Side-chain changes in a minibinder against a bacterial ATP-binding protein

The site on this bacterial ATP-binding protein posed a problem of mixed chemistry: a largely helical surface on which hydrophobic side chains lay among charged and polar ones. Covering such a surface means excluding water from the nonpolar parts without leaving buried charges unpaired.

Target sequence: MTWRCSGRSNARCHRDGSAVASRLIIVCGLPGSGKTTRAKELETRHGAVRLSPDEWMDALGIDLWDEARRAGVEALQWQLARQLLARGLTVIIEWGTWGRSERDRLRTQARALGANVELHYLSATVDELLERVQRRGMESPPITREALLGWMQIFQAPTPDEVALFDAPTPV

Starting binder, 79 residues in three helices: MAELNLETDDKEEGRAYLRESLARVMDGGGDAESLRYFLRVLRAYVQRFVSDEDDFRELFRELQEALREYIERRARERR

The predicted pose of the binder on its target:
């Protein structure tokens, strides 16, 4: 699907009015898909607030596989995100957002705050994912092909119908 | 530096540092410097005062409440 970019530059002309919508950017994909690289690029491009659960968990000394504490970090990040969106800011979340229902909930809640919502889905083959996670060497124990294949079966990749529910990315 | 004493033995002082650093994030619009500082304060607090799951649950609840209180205070200040 190709995004329809308007040629209009007036998005910034609305910055000081309440008509300028804040923006939630969801970066979605499996480990090794490039979510952090894309999120950092978007952070710079938009002057956005990037909320990375991995960075927060690392700073807190929490095992990245501790699902209960990760959920707590994400809940806090979401509460922060909602407040920043209400103030007209752009927020990037790079949670995995593997499930369709989670993405639906985030989209619906952001829109209730008046925000536009973008989805940046990063897909890759299992070979590409494996190569990237092994090159990073960040996981202990190392991520195996079998783990990635299992995660790919759990991951609910966005369909074109779902992508159509999101707003087009803003050209910068 | 007067870096705040992030290694304080006083839990209530540590909580005050958390609230202040979180408010700084909100005041600065979530800039990277404020976020890094908040995470430093949070790490120091966890290292000193958080030892089990109940402590983590309490900490996260308090941080969510601090955000709510900040928003309410700022709304009152604008009126």
């Amino acid at each position: 699907m190709t995004w329809r970019c308007s040629g209009r530059s007036n998005a910034r002309c609305h910055r000081d009015g309440s008509a300028v919508a804040s923006r939630l950017i969801i970066v979605c994909g499996l480990p090794g898909s490039g979510k952090t690289t894309r999120a950092k690029e978007l952070e710079t491009r938009h002057g956005a607030v990037r909320l990375s659960p991995d960075e927060w968990m690392d700073a807190l000394g929490i095992d990245l596989w501790d699902e209960a504490r990760r959920a707590g970090v994400e809940a806090l990040q979401w509460q922060l995100a909602r407040q920043l969106l209400a103030r007209g800011l752009t927020v990037i979340i790079e949670w995995g957002t593997w499930g369709r229902s989670e993405r639906d909930r985030l989209r619906t809640q952001a829109r209730a705050l008046g925000a536009n919502v973008e989805l940046h889905y990063l897909s890759a083959t299992v070979d590409e994912l494996l190569e990237r996670v092994q090159r990073r060497g960040m996981e202990s124990p190392p991520i195996t092909r079998e783990a990635l294949l299992g995660w790919m079966q759990i991951f609910q990749a966005p369909t074109p119908d779902e992508v159509a529910l999101f707003d087009a990315p803003t050209p910068v | 530096m007067a870096e705040l004493n992030l290694e304080t033995d006083d839990k209530e002082e540590g909580r005050a540092y958390l609230r202040e650093s979180l408010a700084r994030v909100m005041d600065g619009g979530g800039d990277a410097e404020s976020l890094r500082y908040f995470l430093r304060v949070l790490r120091a607090y966890v290292q000193r005062f958080v030892s089990d799951e109940d402590d983590f649950r309490e900490l996260f609840r308090e941080l969510q409440e601090a955000l709510r209180e900040y928003i309410e205070r700022r709304a009152r200040e604008r009126r």

All structures and binding outcomes described here were computed predictions, not experimental observations.

In the starting design, binder helix 1 lay against target L80, Q83 and L84, and helix 2 covered target W56, A59 and L60. Helix 3 ran from target R69 to Q83, with binder F60 resting on target G72, V73 and L76. Below, residues belong to the binder unless marked as the target's, and each variant was built on and compared with the best design so far.

L39->K/E53->Y/Q64->R was predicted to bind worse. L39 had covered target W56 and A59, E53 had formed a salt bridge with target R69, and Q64 had hydrogen-bonded to target Q79. The variant could not be placed reliably, but adding charge to a hydrophobic contact and removing an ion pair were both plausible costs.

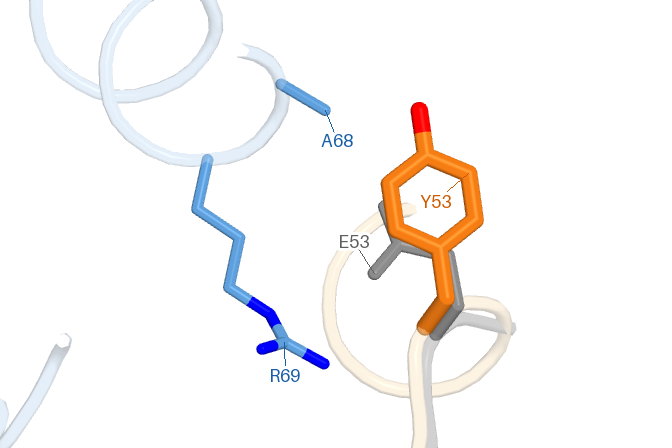
E53->Y overlaid on the earlier pose near target A68 and R69, with the old side chain gray, the new one orange and target residues blue. Throughout, dashed lines are the polar contacts of just the one model drawn; the discussion ignores those that don't recur across predictions.

L42->W/L67->W came out behind in the prediction. L42 had rested on target L60, and L67 on target Q79 and L80. No dependable arrangement emerged with the tryptophans, whose rings may have been too bulky for these spaces.

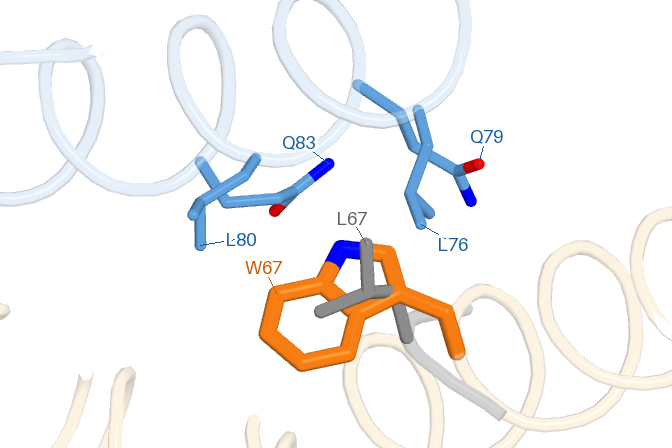
L67->W beside target L76, Q79, L80 and Q83.

V25->Q/V46->L/E53->N was predicted to diminish binding, and its position on the target was uncertain. V25 had contacted target L80, while V46 had only grazed target L60. A polar glutamine may have suited the former contact poorly, and neutral asparagine could not preserve the salt bridge to target R69.

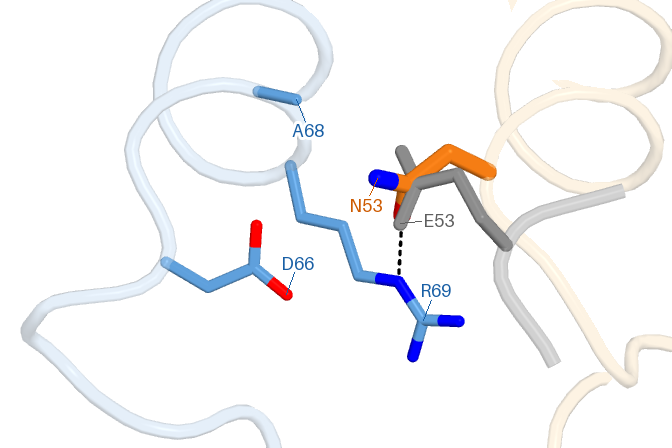
E53->N near target D66, A68 and R69.

L35->Q/F56->L was predicted to bind far better and became the best design so far. L35, in helix 2, had only brushed the target, whereas Q35 hydrogen-bonded to the backbone of target R50, in a strand. L56 kept the contacts with target I62 and R69 using a smaller side chain. Elsewhere, L42 reached target A59, V46 settled against target L60, and R43 exchanged its hydrogen bond to the target A59 backbone for a salt bridge with target D58; M26 lost contact with target L84. A polar anchor and a reseated helix 2 may explain the gain, although neither change was tested alone.

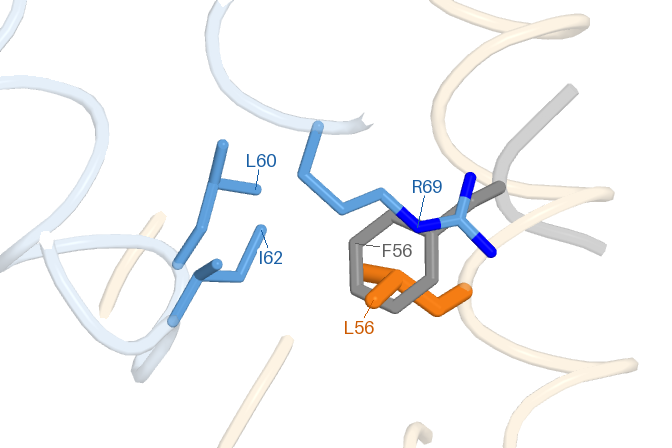
F56->L beside target L60, I62 and R69.

R43->M/L56->M/F60->M was predicted to be severely damaging and gave no trustworthy complex. It removed the charge paired with target D58, altered the contact with target I62 and R69, and replaced the ring lying across target L60, I62, G72, V73 and L76. Flexible methionine may have been a poor substitute for that broad, rigid surface.

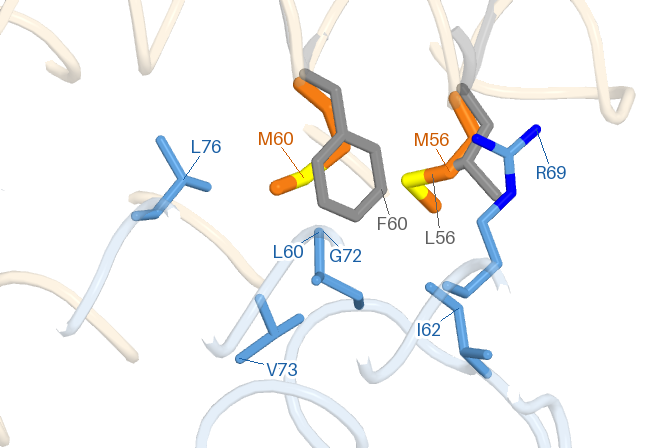
F60->M and L56->M overlaid on the earlier pose, with target L60, I62, R69, G72, V73 and L76.

L42->F/F60->E/R74->E was far inferior by the score, with no well-defined binding geometry. Replacing R74 removed a positive charge near target R87, but the variant also enlarged the residue facing target A59 and L60 and put a carboxylate in place of F60. Burying that charge among nonpolar residues would probably be costly.

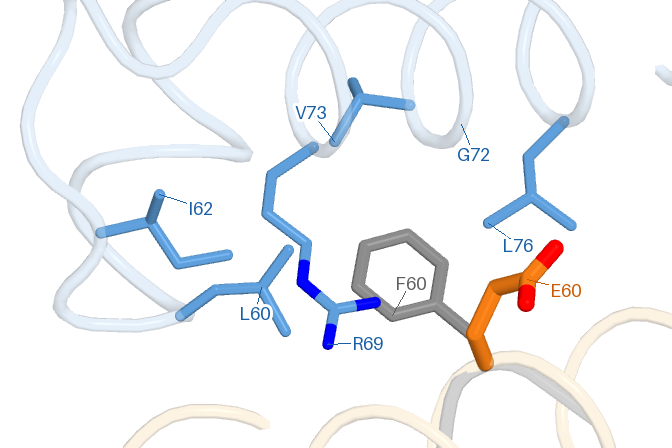
F60->E overlaid on the earlier pose, with target L60, I62, R69, G72, V73 and L76.

D27->P/V46->T/R74->E fell far behind in the prediction and could not be positioned with confidence. D27 and R74 had been near target R87, and V46 had touched target L60. Proline may have distorted helix 1, or threonine's hydroxyl may have disfavored the leucine contact.

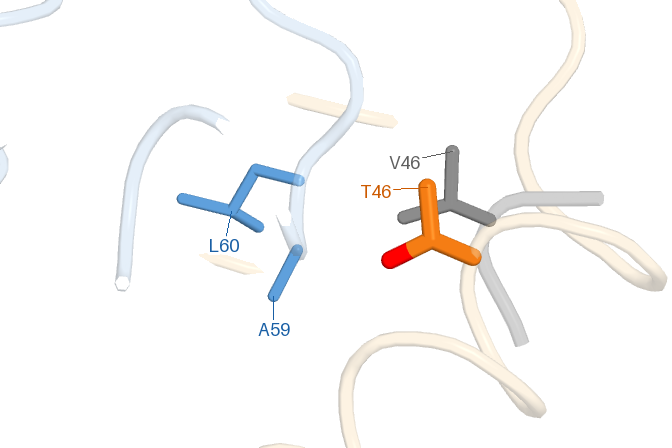
V46->T beside target A59 and L60.

G30->M/R43->L was predicted to diminish binding sharply, leaving the new contacts unresolved. G30, in a loop, had skimmed target V49 and L84, where a long side chain might not fit. Leucine also could not replace the salt bridge from R43 to target D58.

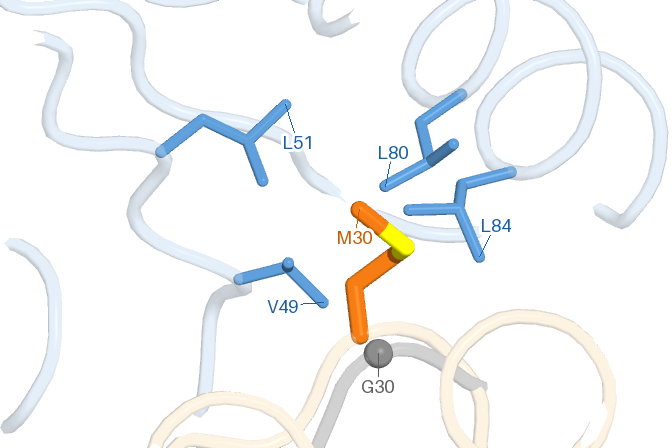
G30->M overlaid on the earlier pose, with target V49, L51, L80 and L84.

R57->E/L67->I/I71->V was predicted to boost binding, and all three changes were carried forward. R57 had held a positive charge close to target R69; E57 instead lay against that arginine and formed a salt bridge. I67 kept the contacts with target Q79 and L80 but not L76, and V71 still met target Q83. Turning repulsion into attraction was the likeliest explanation, though its contribution was not isolated.

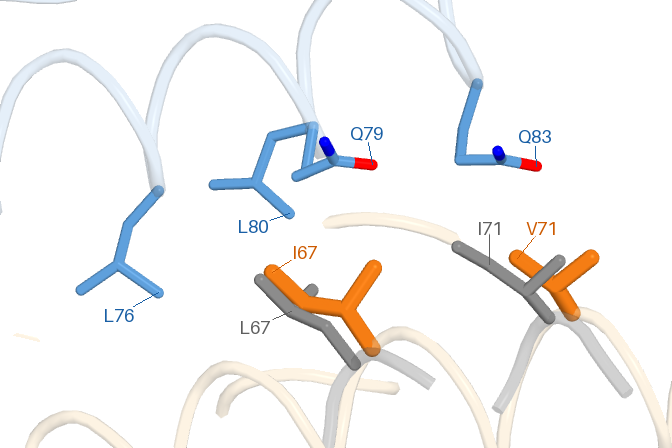
L67->I and I71->V beside target L76, Q79, L80 and Q83.

E53->P/L56->P was predicted to bind far worse. P56 still met target I62 and R69, but P53 made only glancing contacts. Positions 53 and 57 lost their salt bridges to target R69, and F60 lost target I62, while D54 gained a backbone hydrogen bond to target R69. The prolines may have deformed the start of helix 3.

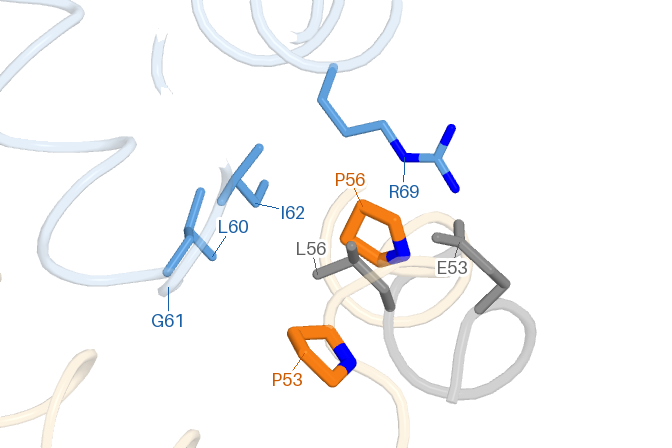
L56->P and E53->P near target L60, G61, I62 and R69.

R24->E/Y70->F was predicted to be tolerated, with no clear gain, and was not kept. Position 24 made no lasting target contact with either charge, and F70 gave up only a marginal contact with target R87. Both positions appeared peripheral.

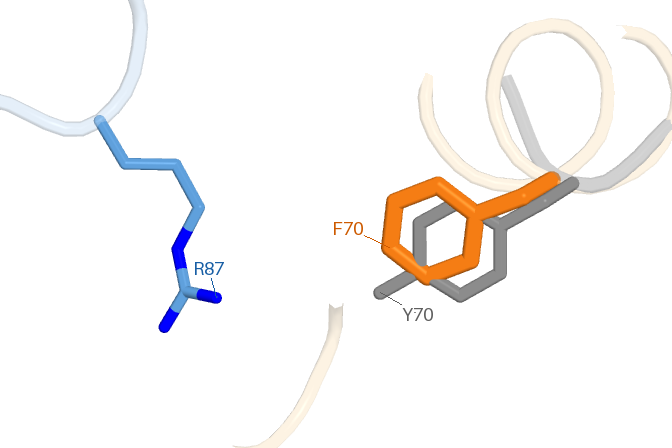
Y70->F near target R87.

G29->I/L42->Q came out far behind in the prediction, and the binder shifted on the target. I29 lost the loop glycine's light contacts, while Q42 retained target L60 but not A59. Reduced loop flexibility or an amide on a nonpolar patch could have been responsible.

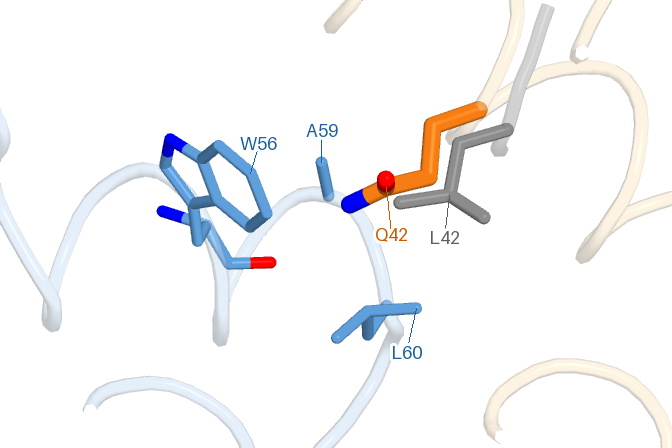
L42->Q beside target W56, A59 and L60.

L39->A/L59->I was predicted to be strongly damaging. Alanine no longer reached target E55 and W56, and I59 lost hold of target L60. L42 and R43 left target A59, and the salt bridge to target D58 broke. New contacts from Q35 to target W56 and from F38 to target L76 apparently did not compensate.

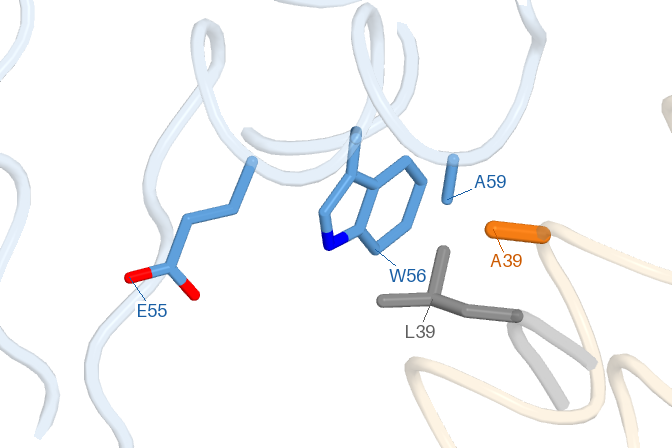
L39->A beside target E55, W56 and A59.

R24->E/Q64->G/Y70->F came out about level in the prediction and was set aside. E24 had no stable target partner, and F70 only brushed target Q83. Glycine gave up most of Q64's contact with target L76, suggesting that this contact contributed little.

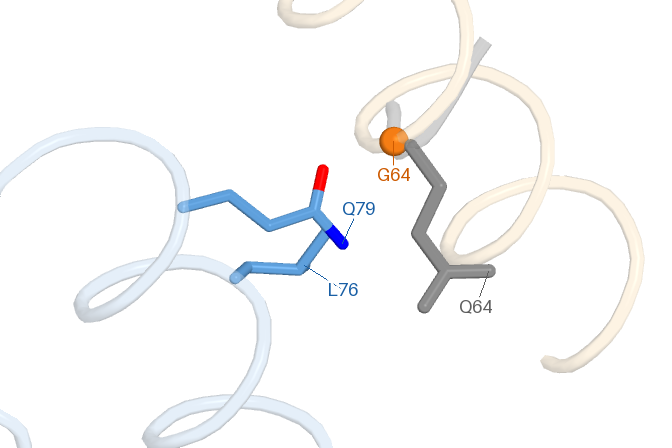
Q64->G near target L76 and Q79.

L22->I/L39->F/L56->F was inferior by the score. I22 lost target L80, F39 added target A59 to its contacts, and F56 kept target I62 and R69. Q64 gained a backbone hydrogen bond to target Q79, but E57's salt bridge to target R69 disappeared. The losses may have outweighed the added contacts.

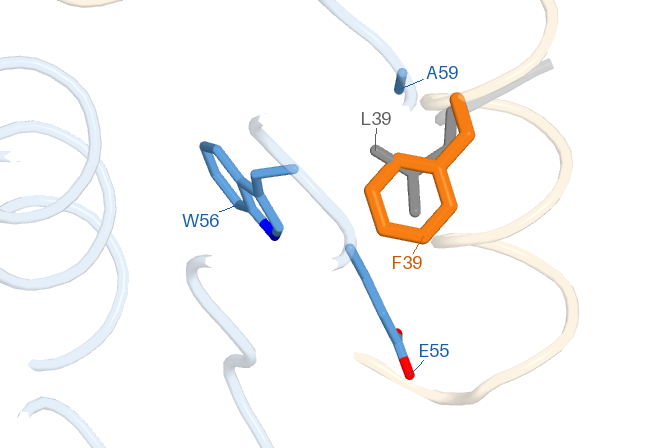
L39->F beside target E55, W56 and A59.

Y37->F/V46->A/Q64->G left predicted binding essentially unchanged and was not adopted. Position 37 stayed off the interface, and alanine still reached target L60, so a small nonpolar residue seemed sufficient at 46. G64 again made only faint contact, and F60 lost target I62 without evident cost.

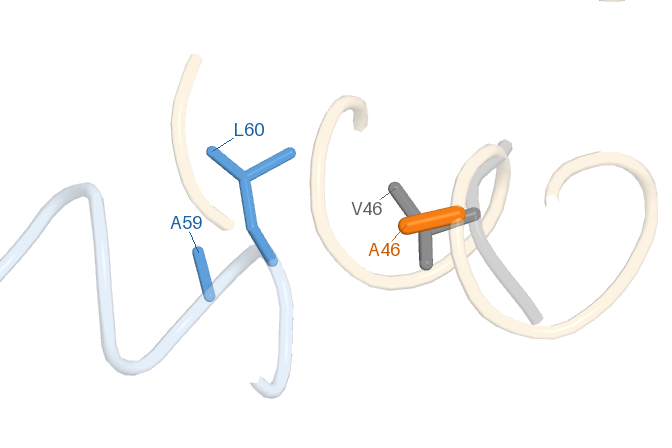
V46->A beside target A59 and L60.

G29->P/F38->L/I67->M was predicted to bind worse. P29 only grazed target L89, while L38 kept target W56 and M67 kept target Q79 and L80. G28 gained a backbone hydrogen bond to target R87, but L42 lost target A59 and F60 lost target L60. Looser packing elsewhere may have mattered, since contacts at the changed positions explained little.

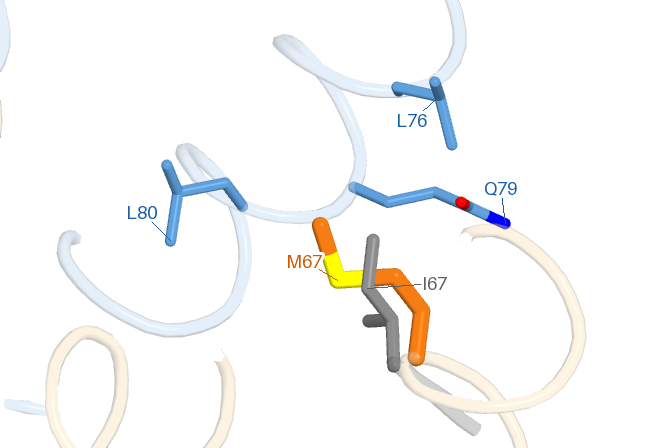
I67->M beside target L76, Q79 and L80.

L39->Y/I67->L was predicted to diminish binding. Y39 retained leucine's contacts, reached target A59 and hydrogen-bonded to target E55. However, L67 lacked isoleucine's contact with target L80, and E57 lost its salt bridge to target R69, which together may have outweighed those gains.

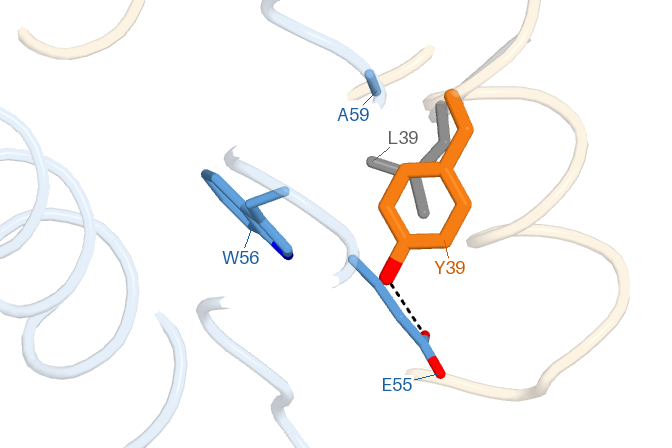
L39->Y beside target E55, W56 and A59.

The best design overall carried L35->Q/F56->L/R57->E/L67->I/I71->V. It was predicted to bind far better than the start, with a confidently modelled interface.

Final sequence: MAELNLETDDKEEGRAYLRESLARVMDGGGDAESQRYFLRVLRAYVQRFVSDEDDLEELFRELQEAIREYVERRARERR

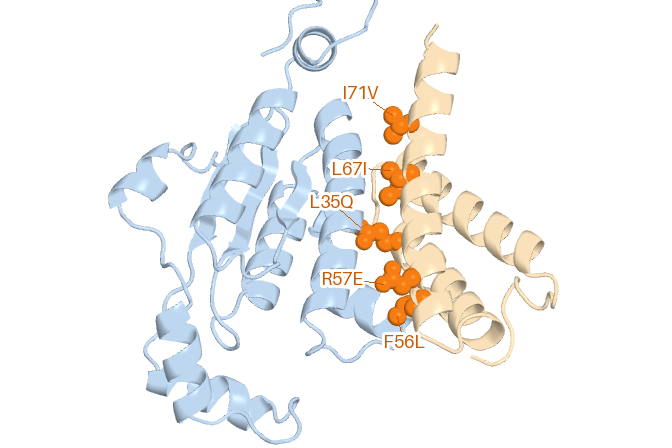
The final complex, with the target pale blue, the binder pale orange and side chains that differ from the start as orange spheres.

The predictions favored a hydrophobic center: aromatic F60 across target L60, I62, G72, V73 and L76, supported by leucines at 56, 59 and 63. On helix 2, they favored F38 and L39 against target W56, L42 against target A59 and L60, and a small nonpolar residue at 46. L22, M26 and I67 covered target L80, and V71 met target Q83. Around this center, the preferred design matched polar groups: Q35 to the target R50 backbone, basic R43 to target D58, and acidic E53 and E57 to target R69.

Positions 24, 37, 64 and 70 tolerated the replacements tried. The predictions disfavored variants that broke the salt bridges, put charged or polar groups on hydrophobic contacts, shrank or enlarged L39, added bulk at 42 or 67, introduced helix prolines, or replaced the loop glycines at 29 and 30. Because changes were always made in combination, these preferences for individual positions remain inferences.